Q: The target is a glyoxalase family protein from Haliscomenobacter: MRDQQLLTIRPELQLDTTSSTPAETFQNQTLRQVLKFQHDLLVAAFRSYIRKRHGVYKALSEKGKLDWISSSLQKDQQLRQLMAGMVIGQFTGAEWEQFAANEPEYLRRLITMLIQRLQTAAEELS

The starting minibinder is: MTEDELYRLLKPDVAEINRILDEGDDERAFRRMVELARELAKISNFTAQEIFDKLAEGSWLSKDAMERYLRSFN

Predicted complex (target, then binder):
């Protein structure tokens, strides 16, 4: 029930996984779709993080904002765990099993893509 | 220009590419990366290949898809 409902609400992306490694397949079939589905909530959570820091983000240049996003997720373990959990919490049971089987690699890809997504949305975060 | 400075300069272009990918048009995203790499090579001390590699590093287009498009596009 839960897993079927999760798959039903995901955005449609036409992804060619021919000749892809398992890690790139997971990135394209799971991470891209879940991150796009969760976009608004991920942005909202990061905006809340910014608000607690008294206008520092708003005062930064465009380049400074991108660097600050990356640095925040790389250096603040609590933020990273929260936001990774918001993504992982949308996995099916099978997707969790794939993730857990190579967690260091897949978590690294998740965090990289999360950073890239927030950087793409940098103006929404102001 | 250092490689690090190039990366920082390209971030808005990477953002454009990723917006196209979120629309589900991976081929258009790839073509845009090629266009940008060629244009920026004309005004920098980096080759088009070096610039393309930096755009691809920031992009969530799969490595396998990029390799396929490179073979068919060129």
């Amino acid at each position: 029930m839960r897993d079927q409902q999760l798959l039903t609400i995901r955005p449609e992306l036409q992804l060619d996984t021919t000749s892809s490694t398992p890690a790139e397949t997971f990135q394209n079939q799971t991470l891209r779709q879940v991150l796009k589905f969760q976009h608004d909530l991920l942005v909202a959570a990061f905006r809340s993080y910014i608000r607690k820091r008294h206008g520092v983000y708003k005062a930064l240049s465009e380049k400074g904002k991108l660097d600050w996003i990356s640095s925040s997720l790389q250096k603040d373990q609590q933020l990273r765990q929260l936001m990774a959990g918001m993504v992982i919490g949308q996995f099916t049971g099978a997707e969790w099993e794939q993730f857990a089987a190579n967690e260091p690699e897949y978590l690294r890809r998740l965090i990289t893509m999360l950073i890239q997504r927030l950087q793409t949305a940098a103006e929404e975060l102001s | 220009m250092t490689e690090d400075e190039l990366y920082r300069l390209l971030k808005p272009d990477v953002a454009e590419i990723n917006r196209i990918l979120d629309e589900g048009d991976d081929e258009r995203a790839f073509r845009r990366m090629v266009e940008l790499a060629r244009e920026l090579a004309k005004i920098s001390n980096f080759t088009a290949q070096e610039i393309f590699d930096k755009l691809a590093e920031g992009s969530w287009l799969s490595k396998d898809a990029m390799e396929r498009y490179l073979r068919s596009f060129n």

A: The structures and binding effects here are model predictions, so experiments might show something different.

Q: Does the Lys11Met/Gly58Leu variant bind the target less well than the starting design?

A: No, it is predicted to bind far better, and becomes the current lead. Binder Lys11 has no stable partner and Gly58 only grazes target Gln116. In a shifted pose, Met11 rests against target Glu62, Leu66 and Thr120, and Leu58 against Leu66 and Gln119. Binder Asp4 gains hydrogen bonds to target Ser61 and the neighbouring backbone, while binder Trp60 and Arg68 give up some contacts. Covering the hydrophobic Leu66 plausibly helps, though the mutations share the credit.

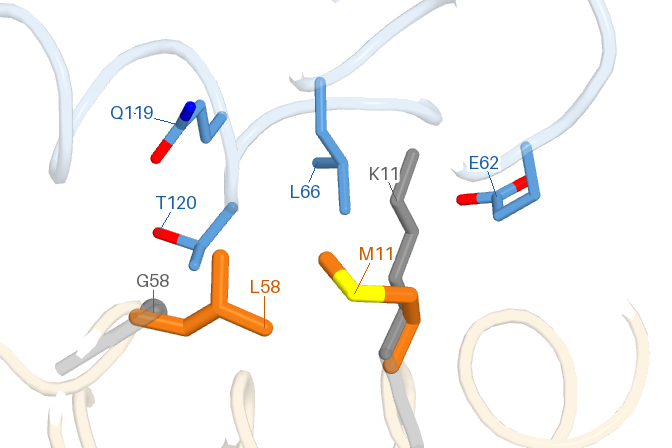
Lys11Met/Gly58Leu near target Glu62, Leu66, Gln119 and Thr120, with the old binder laid onto the new pose, old side chains gray, new ones orange and target residues blue. Dashes in these pictures mark polar contacts in a single prediction; the discussion ignores those that don't recur across predictions.

Q: Is Tyr7Trp/Asp64His harmful or helpful?

A: Harmful, by prediction, so the current lead stays. Binder Trp7 keeps tyrosine's contacts with target Lys63 and Leu66 and adds Glu62. His64 removes a like-charge pairing with target Glu24 but also a salt bridge to Arg109, and binder Trp60 loses its hold on target Gln116. Those losses may outweigh the added packing.

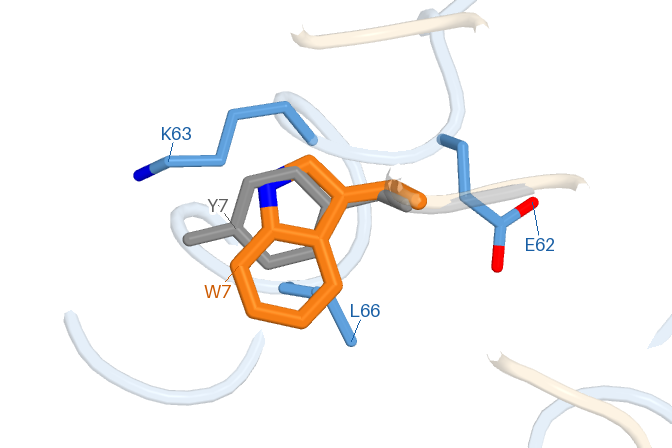
Tyr7Trp beside target Glu62, Lys63 and Leu66.

Q: How does Tyr7Phe/Met11Lys look for binding?

A: Poor; predicted binding deteriorates sharply. Binder Phe7 keeps target Leu66 but loses Lys63, Lys11 trades methionine's packing for a salt bridge to target Glu62, and binder Asp4 loses its hydrogen bonds. A charge pair seems a poor substitute for nonpolar contact here, although the missing tyrosine hydroxyl may also matter.

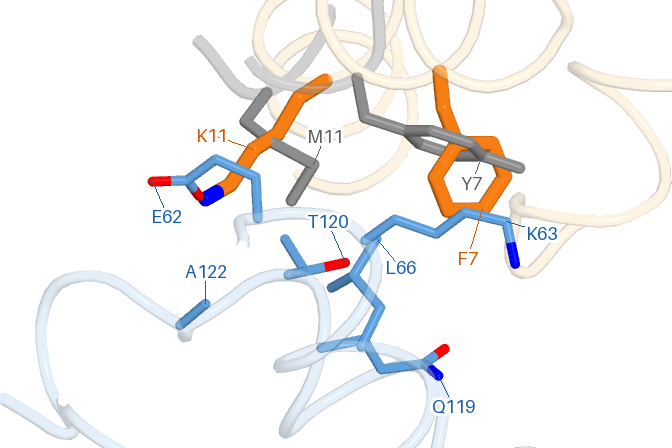
Tyr7Phe/Met11Lys near target Glu62, Lys63, Leu66 and Thr120.

Q: Does Tyr7Leu/Ser62Asn sacrifice binding strength?

A: Yes, modelled strength is sacrificed. Binder Leu7 still meets target Lys63 and Leu66 and adds Glu62, while binder Asn62 leans on target Glu24, which serine only brushes. These contacts do not explain the decline.

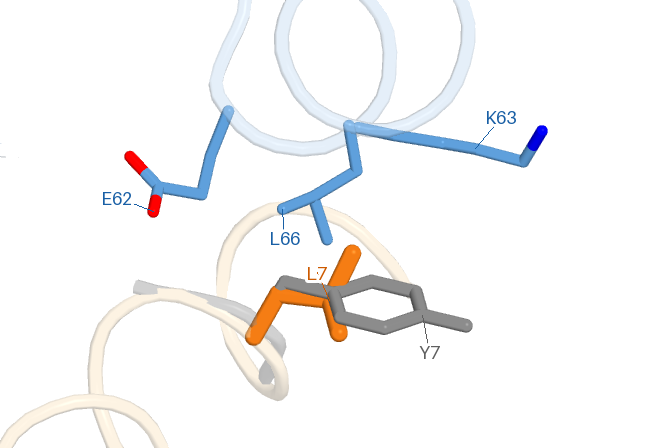
Tyr7Leu beside target Glu62, Lys63 and Leu66.

Q: Does the Leu58Ala variant bind less well than the current lead?

A: Yes, far less well in the prediction. Binder Leu58 reaches target Leu66 and Gln119, whereas alanine just skims Gln116. Binder Asp4 also loses its hydrogen bonds. This single mutation shows that Leu58 matters, probably because its bulk fills a space that a methyl group cannot.

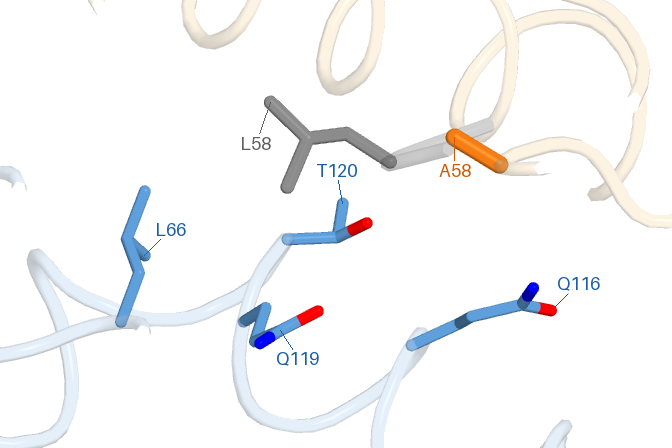
Leu58Ala among target Leu66, Gln116, Gln119 and Thr120.

Q: Is Glu3Ser/Met11Ala harmful or helpful?

A: Very harmful, apparently: no reliable bound arrangement is predicted. In the current lead, binder Glu3 lies against target Lys63, and Met11 against Glu62, Leu66 and Thr120. Shortening methionine plausibly uncovers that patch, but the trial does not separate the mutations.

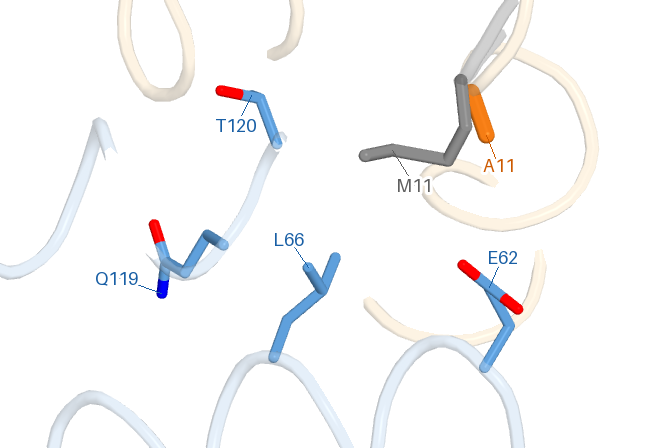
Met11Ala laid onto the earlier design's pose, near target Glu62, Leu66, Gln119 and Thr120.

Q: How does Asp22Asn/Arg68Gln look for binding?

A: Poor; computed binding falls steeply. Binder Asn22 preserves aspartate's contacts with target Lys36 but loses the salt bridge to Arg117. Gln68 gives up arginine's bridge to target Glu24 and hardly reaches Ser19. Either lost charge pair could be responsible.

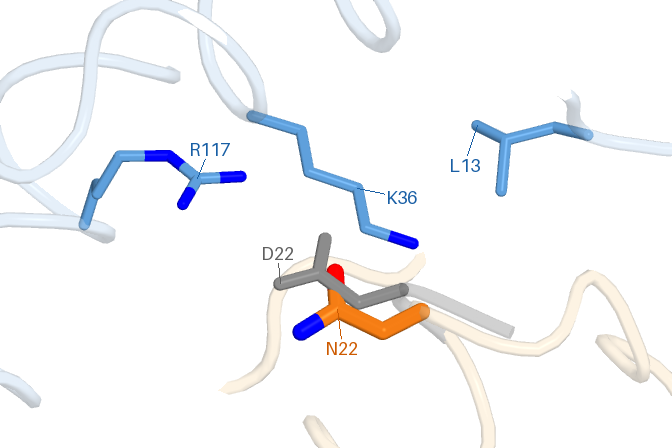
Asp22Asn beside target Leu13, Lys36 and Arg117.

Q: Does Ala65Lys sacrifice binding strength?

A: No, predicted strength is roughly preserved, though the mutation is not kept. Binder Ala65 only grazes target Glu24, and lysine sits near the similarly charged target Arg32. Its flexibility may soften the repulsion.

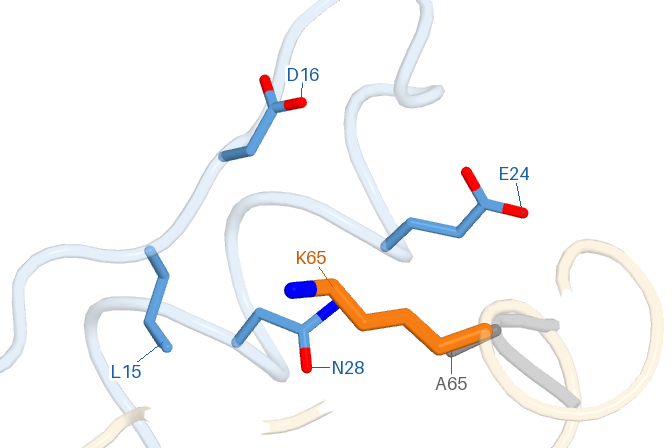
Ala65Lys near target Leu15, Asp16, Glu24 and Asn28.

Q: Does the Trp60Thr/Ala65Arg variant bind less well than the current lead?

A: Yes, it is expected to bind far less well, and its placement is uncertain. In the current lead, the binder's loop residue Trp60 lies against target Gln116 and Arg117, hydrogen bonding to the Gln116 backbone and Thr120. Since binder position 65 tolerates a positive lysine, losing the large ring is the likelier cause.

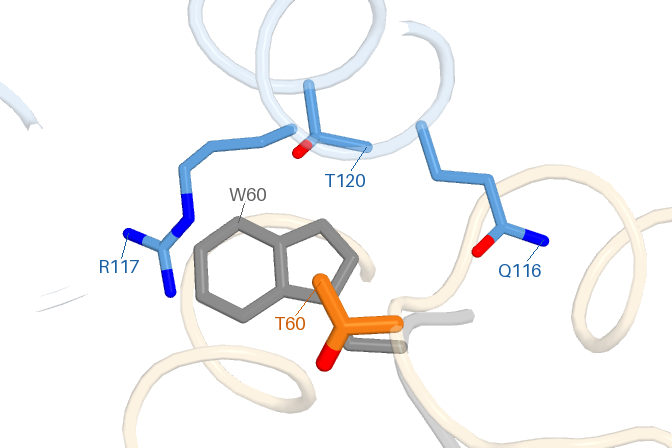
Trp60Thr laid onto the earlier design's pose, near target Gln116, Arg117 and Thr120.

Q: Is Asn18Tyr/Asp22Gly/Leu58Val/Asp64Pro harmful or helpful?

A: Severely harmful in the model, with no dependable pose. The mutations replace binder Asn18, which hydrogen bonds to target Thr120, Asp22 and Asp64, which pair with target Arg117 and Arg109, and the well-packed Leu58. Glycine and proline can also destabilize helices, so several causes are possible.

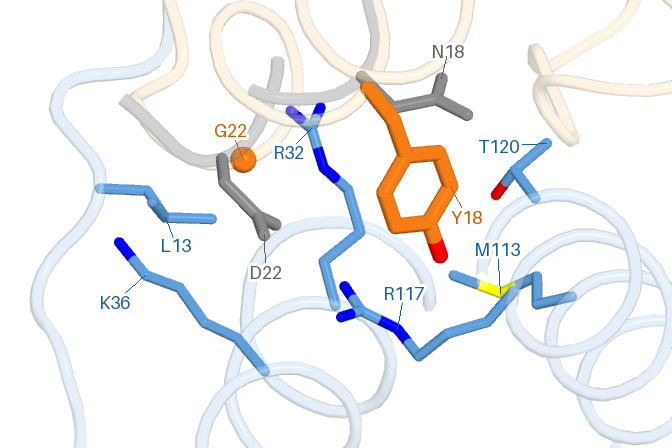
Asn18Tyr/Asp22Gly laid onto the earlier design's pose, near target Arg32, Lys36, Arg117 and Thr120.

Q: How does Glu23Asp/Arg68Lys look for binding?

A: Unremarkable, with predicted binding about unchanged, so the current lead stays. Binder position 23 remains at the fringe, near target Leu13. Lys68 loses arginine's contact with target Ser19 and its bridge to Glu24. That bridge therefore looks dispensable, which points to Asp22Asn as the costlier half of Asp22Asn/Arg68Gln.

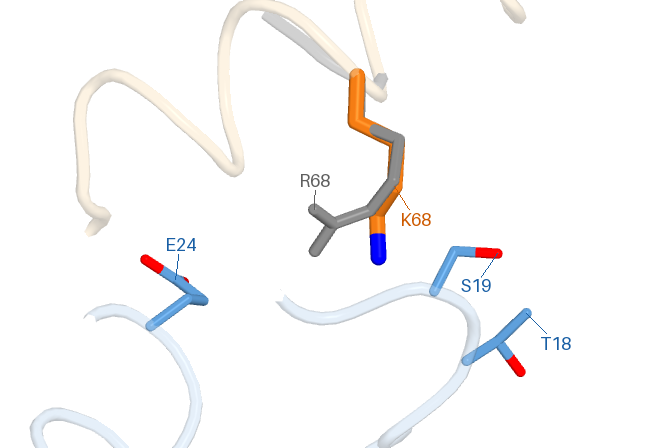
Arg68Lys near target Thr18, Ser19 and Glu24.

Q: Does Leu21Tyr sacrifice binding strength?

A: No, predicted strength improves greatly, and this becomes the current lead. Binder Leu21 offers target Arg32 only a backbone hydrogen bond. Tyrosine keeps it, adds a side-chain hydrogen bond and lies against the arginine, while binder Trp60 gains packing with target Thr120. A ring tipped with a hydroxyl seems well suited to arginine's flat, hydrogen-donating end.

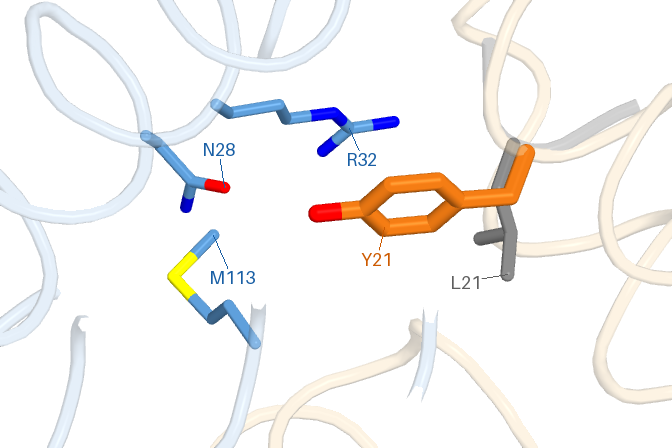
Leu21Tyr beside target Asn28, Arg32 and Met113.

Q: Does the Asp4Glu/Pro12Glu/Asn18Asp/Tyr21Leu variant bind less well than the current lead?

A: Yes, far less well by prediction, and no trustworthy complex emerges. Reverting binder Tyr21 presumably surrenders its gain, but earlier designs dock with leucine there, so other mutations probably contribute. Binder Glu4 may be too long for aspartate's bonds around target Ser61, and Asp18 alters the partner of target Thr120. Binder Pro12 has no lasting contact to lose.

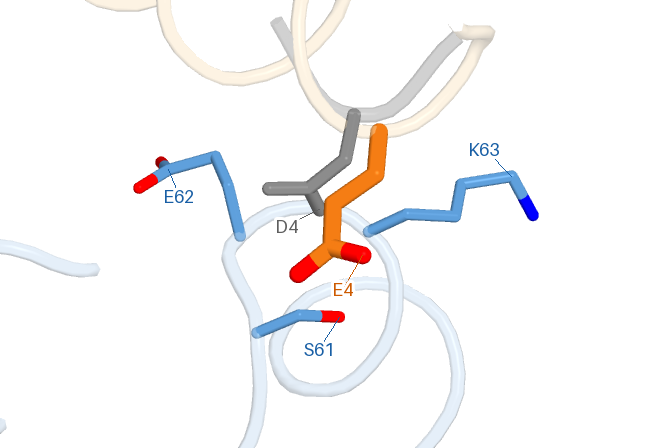
Asp4Glu laid onto the earlier design's pose, near target Ser61, Glu62 and Lys63.

Q: Is Leu36Ala/Trp60Phe/Lys63Ala/Glu67Arg harmful or helpful?

A: Helpful, according to the prediction, and all four mutations enter the current lead. Binder Phe60 still covers target Gln116, Arg117 and Thr120 without tryptophan's hydrogen bonds, suggesting that those are optional. Binder positions 36, 63 and 67 make no persistent target contact before or after. The contacts leave the gain unexplained, and no single mutation can be credited.

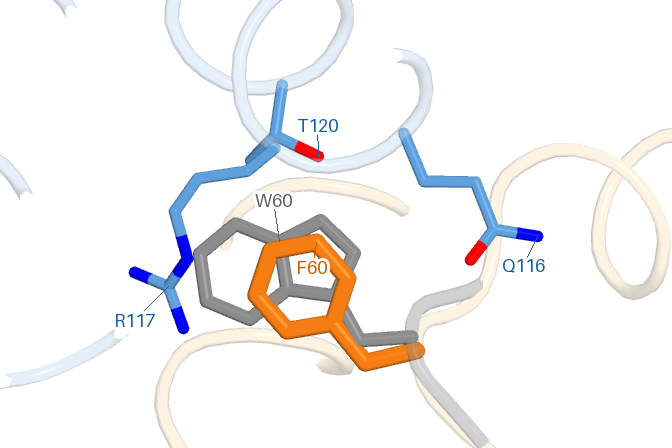
Trp60Phe beside target Gln116, Arg117 and Thr120.

Q: How does Arg8Glu/Met11Arg/Leu58Gly/Phe60Trp look for binding?

A: Poor; modelled binding deteriorates greatly, and the pose is unreliable. Binder Arg8 rests against target Glu62, which glutamate could repel, and both Met11 and Leu58 cover target Leu66. Tryptophan serves at binder position 60 in earlier leads, so suspicion falls mainly on the other mutations.

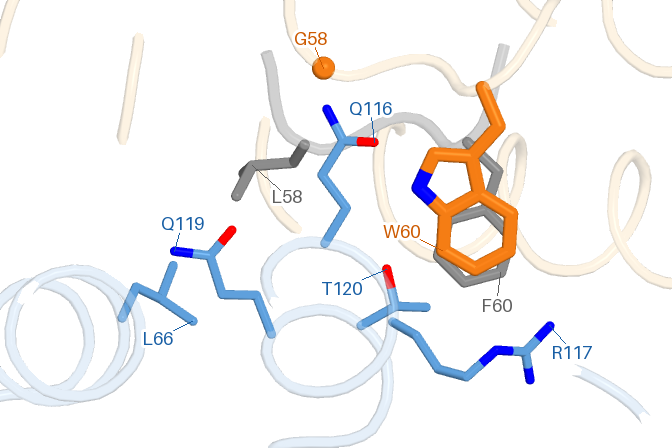
Leu58Gly/Phe60Trp near target Leu66, Gln116, Arg117, Gln119 and Thr120.

Q: Does Phe60Glu/Arg68Gln sacrifice binding strength?

A: Yes, a great deal of predicted strength. Binder Glu60 still meets target Gln116 and Arg117, even forming a salt bridge with the latter, but loses Thr120. Gln68 drops the seemingly dispensable bridge to target Glu24. The new charge pair probably cannot repay losing the ring and stripping water from a carboxylate.

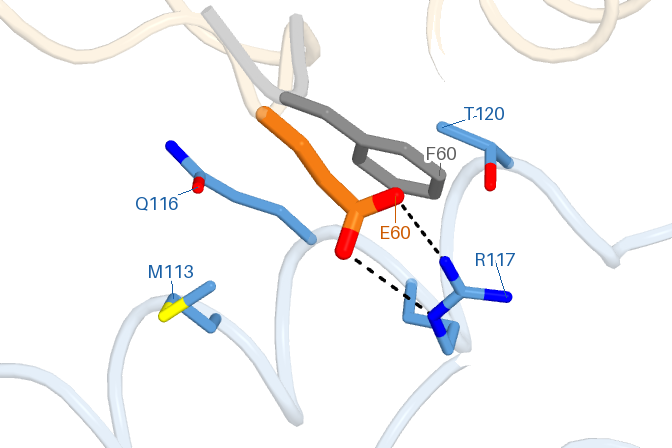
Phe60Glu among target Met113, Gln116, Arg117 and Thr120.

Q: Does the Tyr21Arg/Asp64His variant bind less well than the current lead?

A: Yes, it is computed to bind far less well, without a settled placement. Binder Arg21 would put a positive charge beside target Arg32, where tyrosine packs and hydrogen bonds. However, Asp64His, next to target Glu24, also appears in an earlier losing trial and may share the blame.

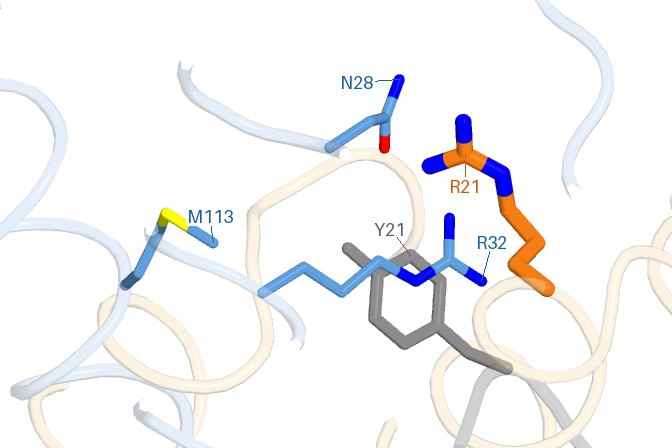
Tyr21Arg laid onto the earlier design's pose, near target Asn28, Arg32 and Met113.

Q: Is Asp4Thr/Met11Ile/Ala15Phe/Phe60Met harmful or helpful?

A: Strongly harmful, the prediction says. Binder Thr4 loses the hydrogen bonds around target Ser61, and Ile11 keeps target Glu62 but not Leu66. Binder Tyr7 also parts from target Leu66, and Leu58 from Gln119. Binder Met60 retains phenylalanine's partners, and Phe15 adds packing against target Thr120 and Glu123, so the damage plausibly lies around binder positions 4 and 11.

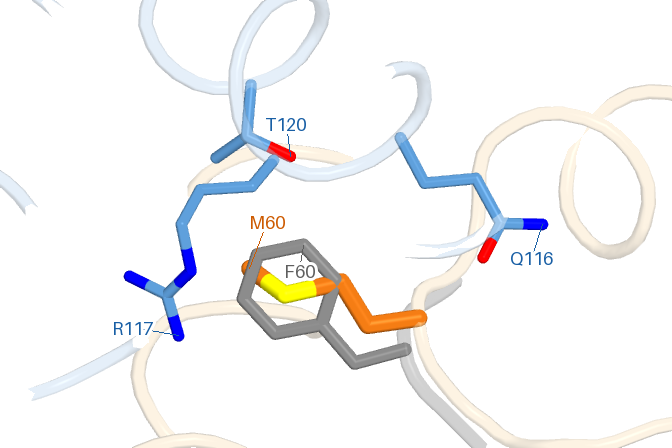
Phe60Met beside target Gln116, Arg117 and Thr120.

Q: Which design is best overall?

A: The one carrying Lys11Met/Leu21Tyr/Leu36Ala/Gly58Leu/Trp60Phe/Lys63Ala/Glu67Arg. It has a confidently modelled interface and is predicted to bind far better than the start. Its sequence is: MTEDELYRLLMPDVAEINRIYDEGDDERAFRRMVEAARELAKISNFTAQEIFDKLAELSFLSADAMRRYLRSFN

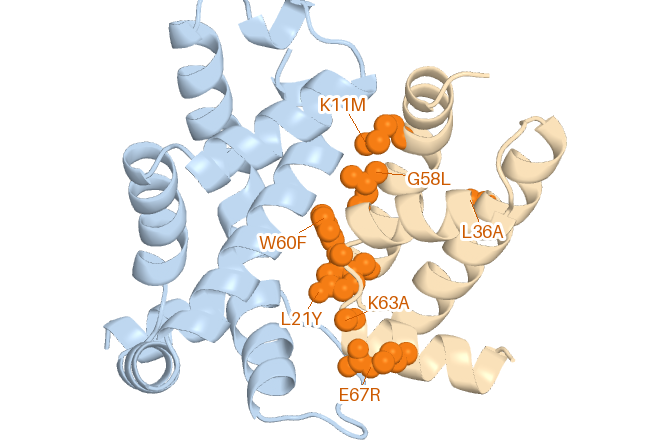
The whole final complex, with the target pale blue, the binder pale orange and side chains that differ from the start as orange spheres.

Q: What does this target want from a binder?

A: The predictions favor substantial nonpolar side chains over target Leu66, supplied by binder Met11 and Leu58 with Tyr7 alongside. They also favor tyrosine at binder position 21 against target Arg32, and an aromatic ring at 60 across target Gln116, Arg117 and Thr120. Around this packing, they favor binder Asp4 hydrogen bonding near target Ser61, and binder Asp22 pairing with target Arg117. Single mutations support Leu58 and Tyr21; the rest is inferred from combined changes.

Binder positions 23, 65 and 68 appear more forgiving. The predictions argue against shrinking binder positions 11, 58 or 60, placing charges at 11, 21 or 60, or replacing the aspartates at 4 and 22. Trading nonpolar packing for a new salt bridge looks like a poor bargain on this surface.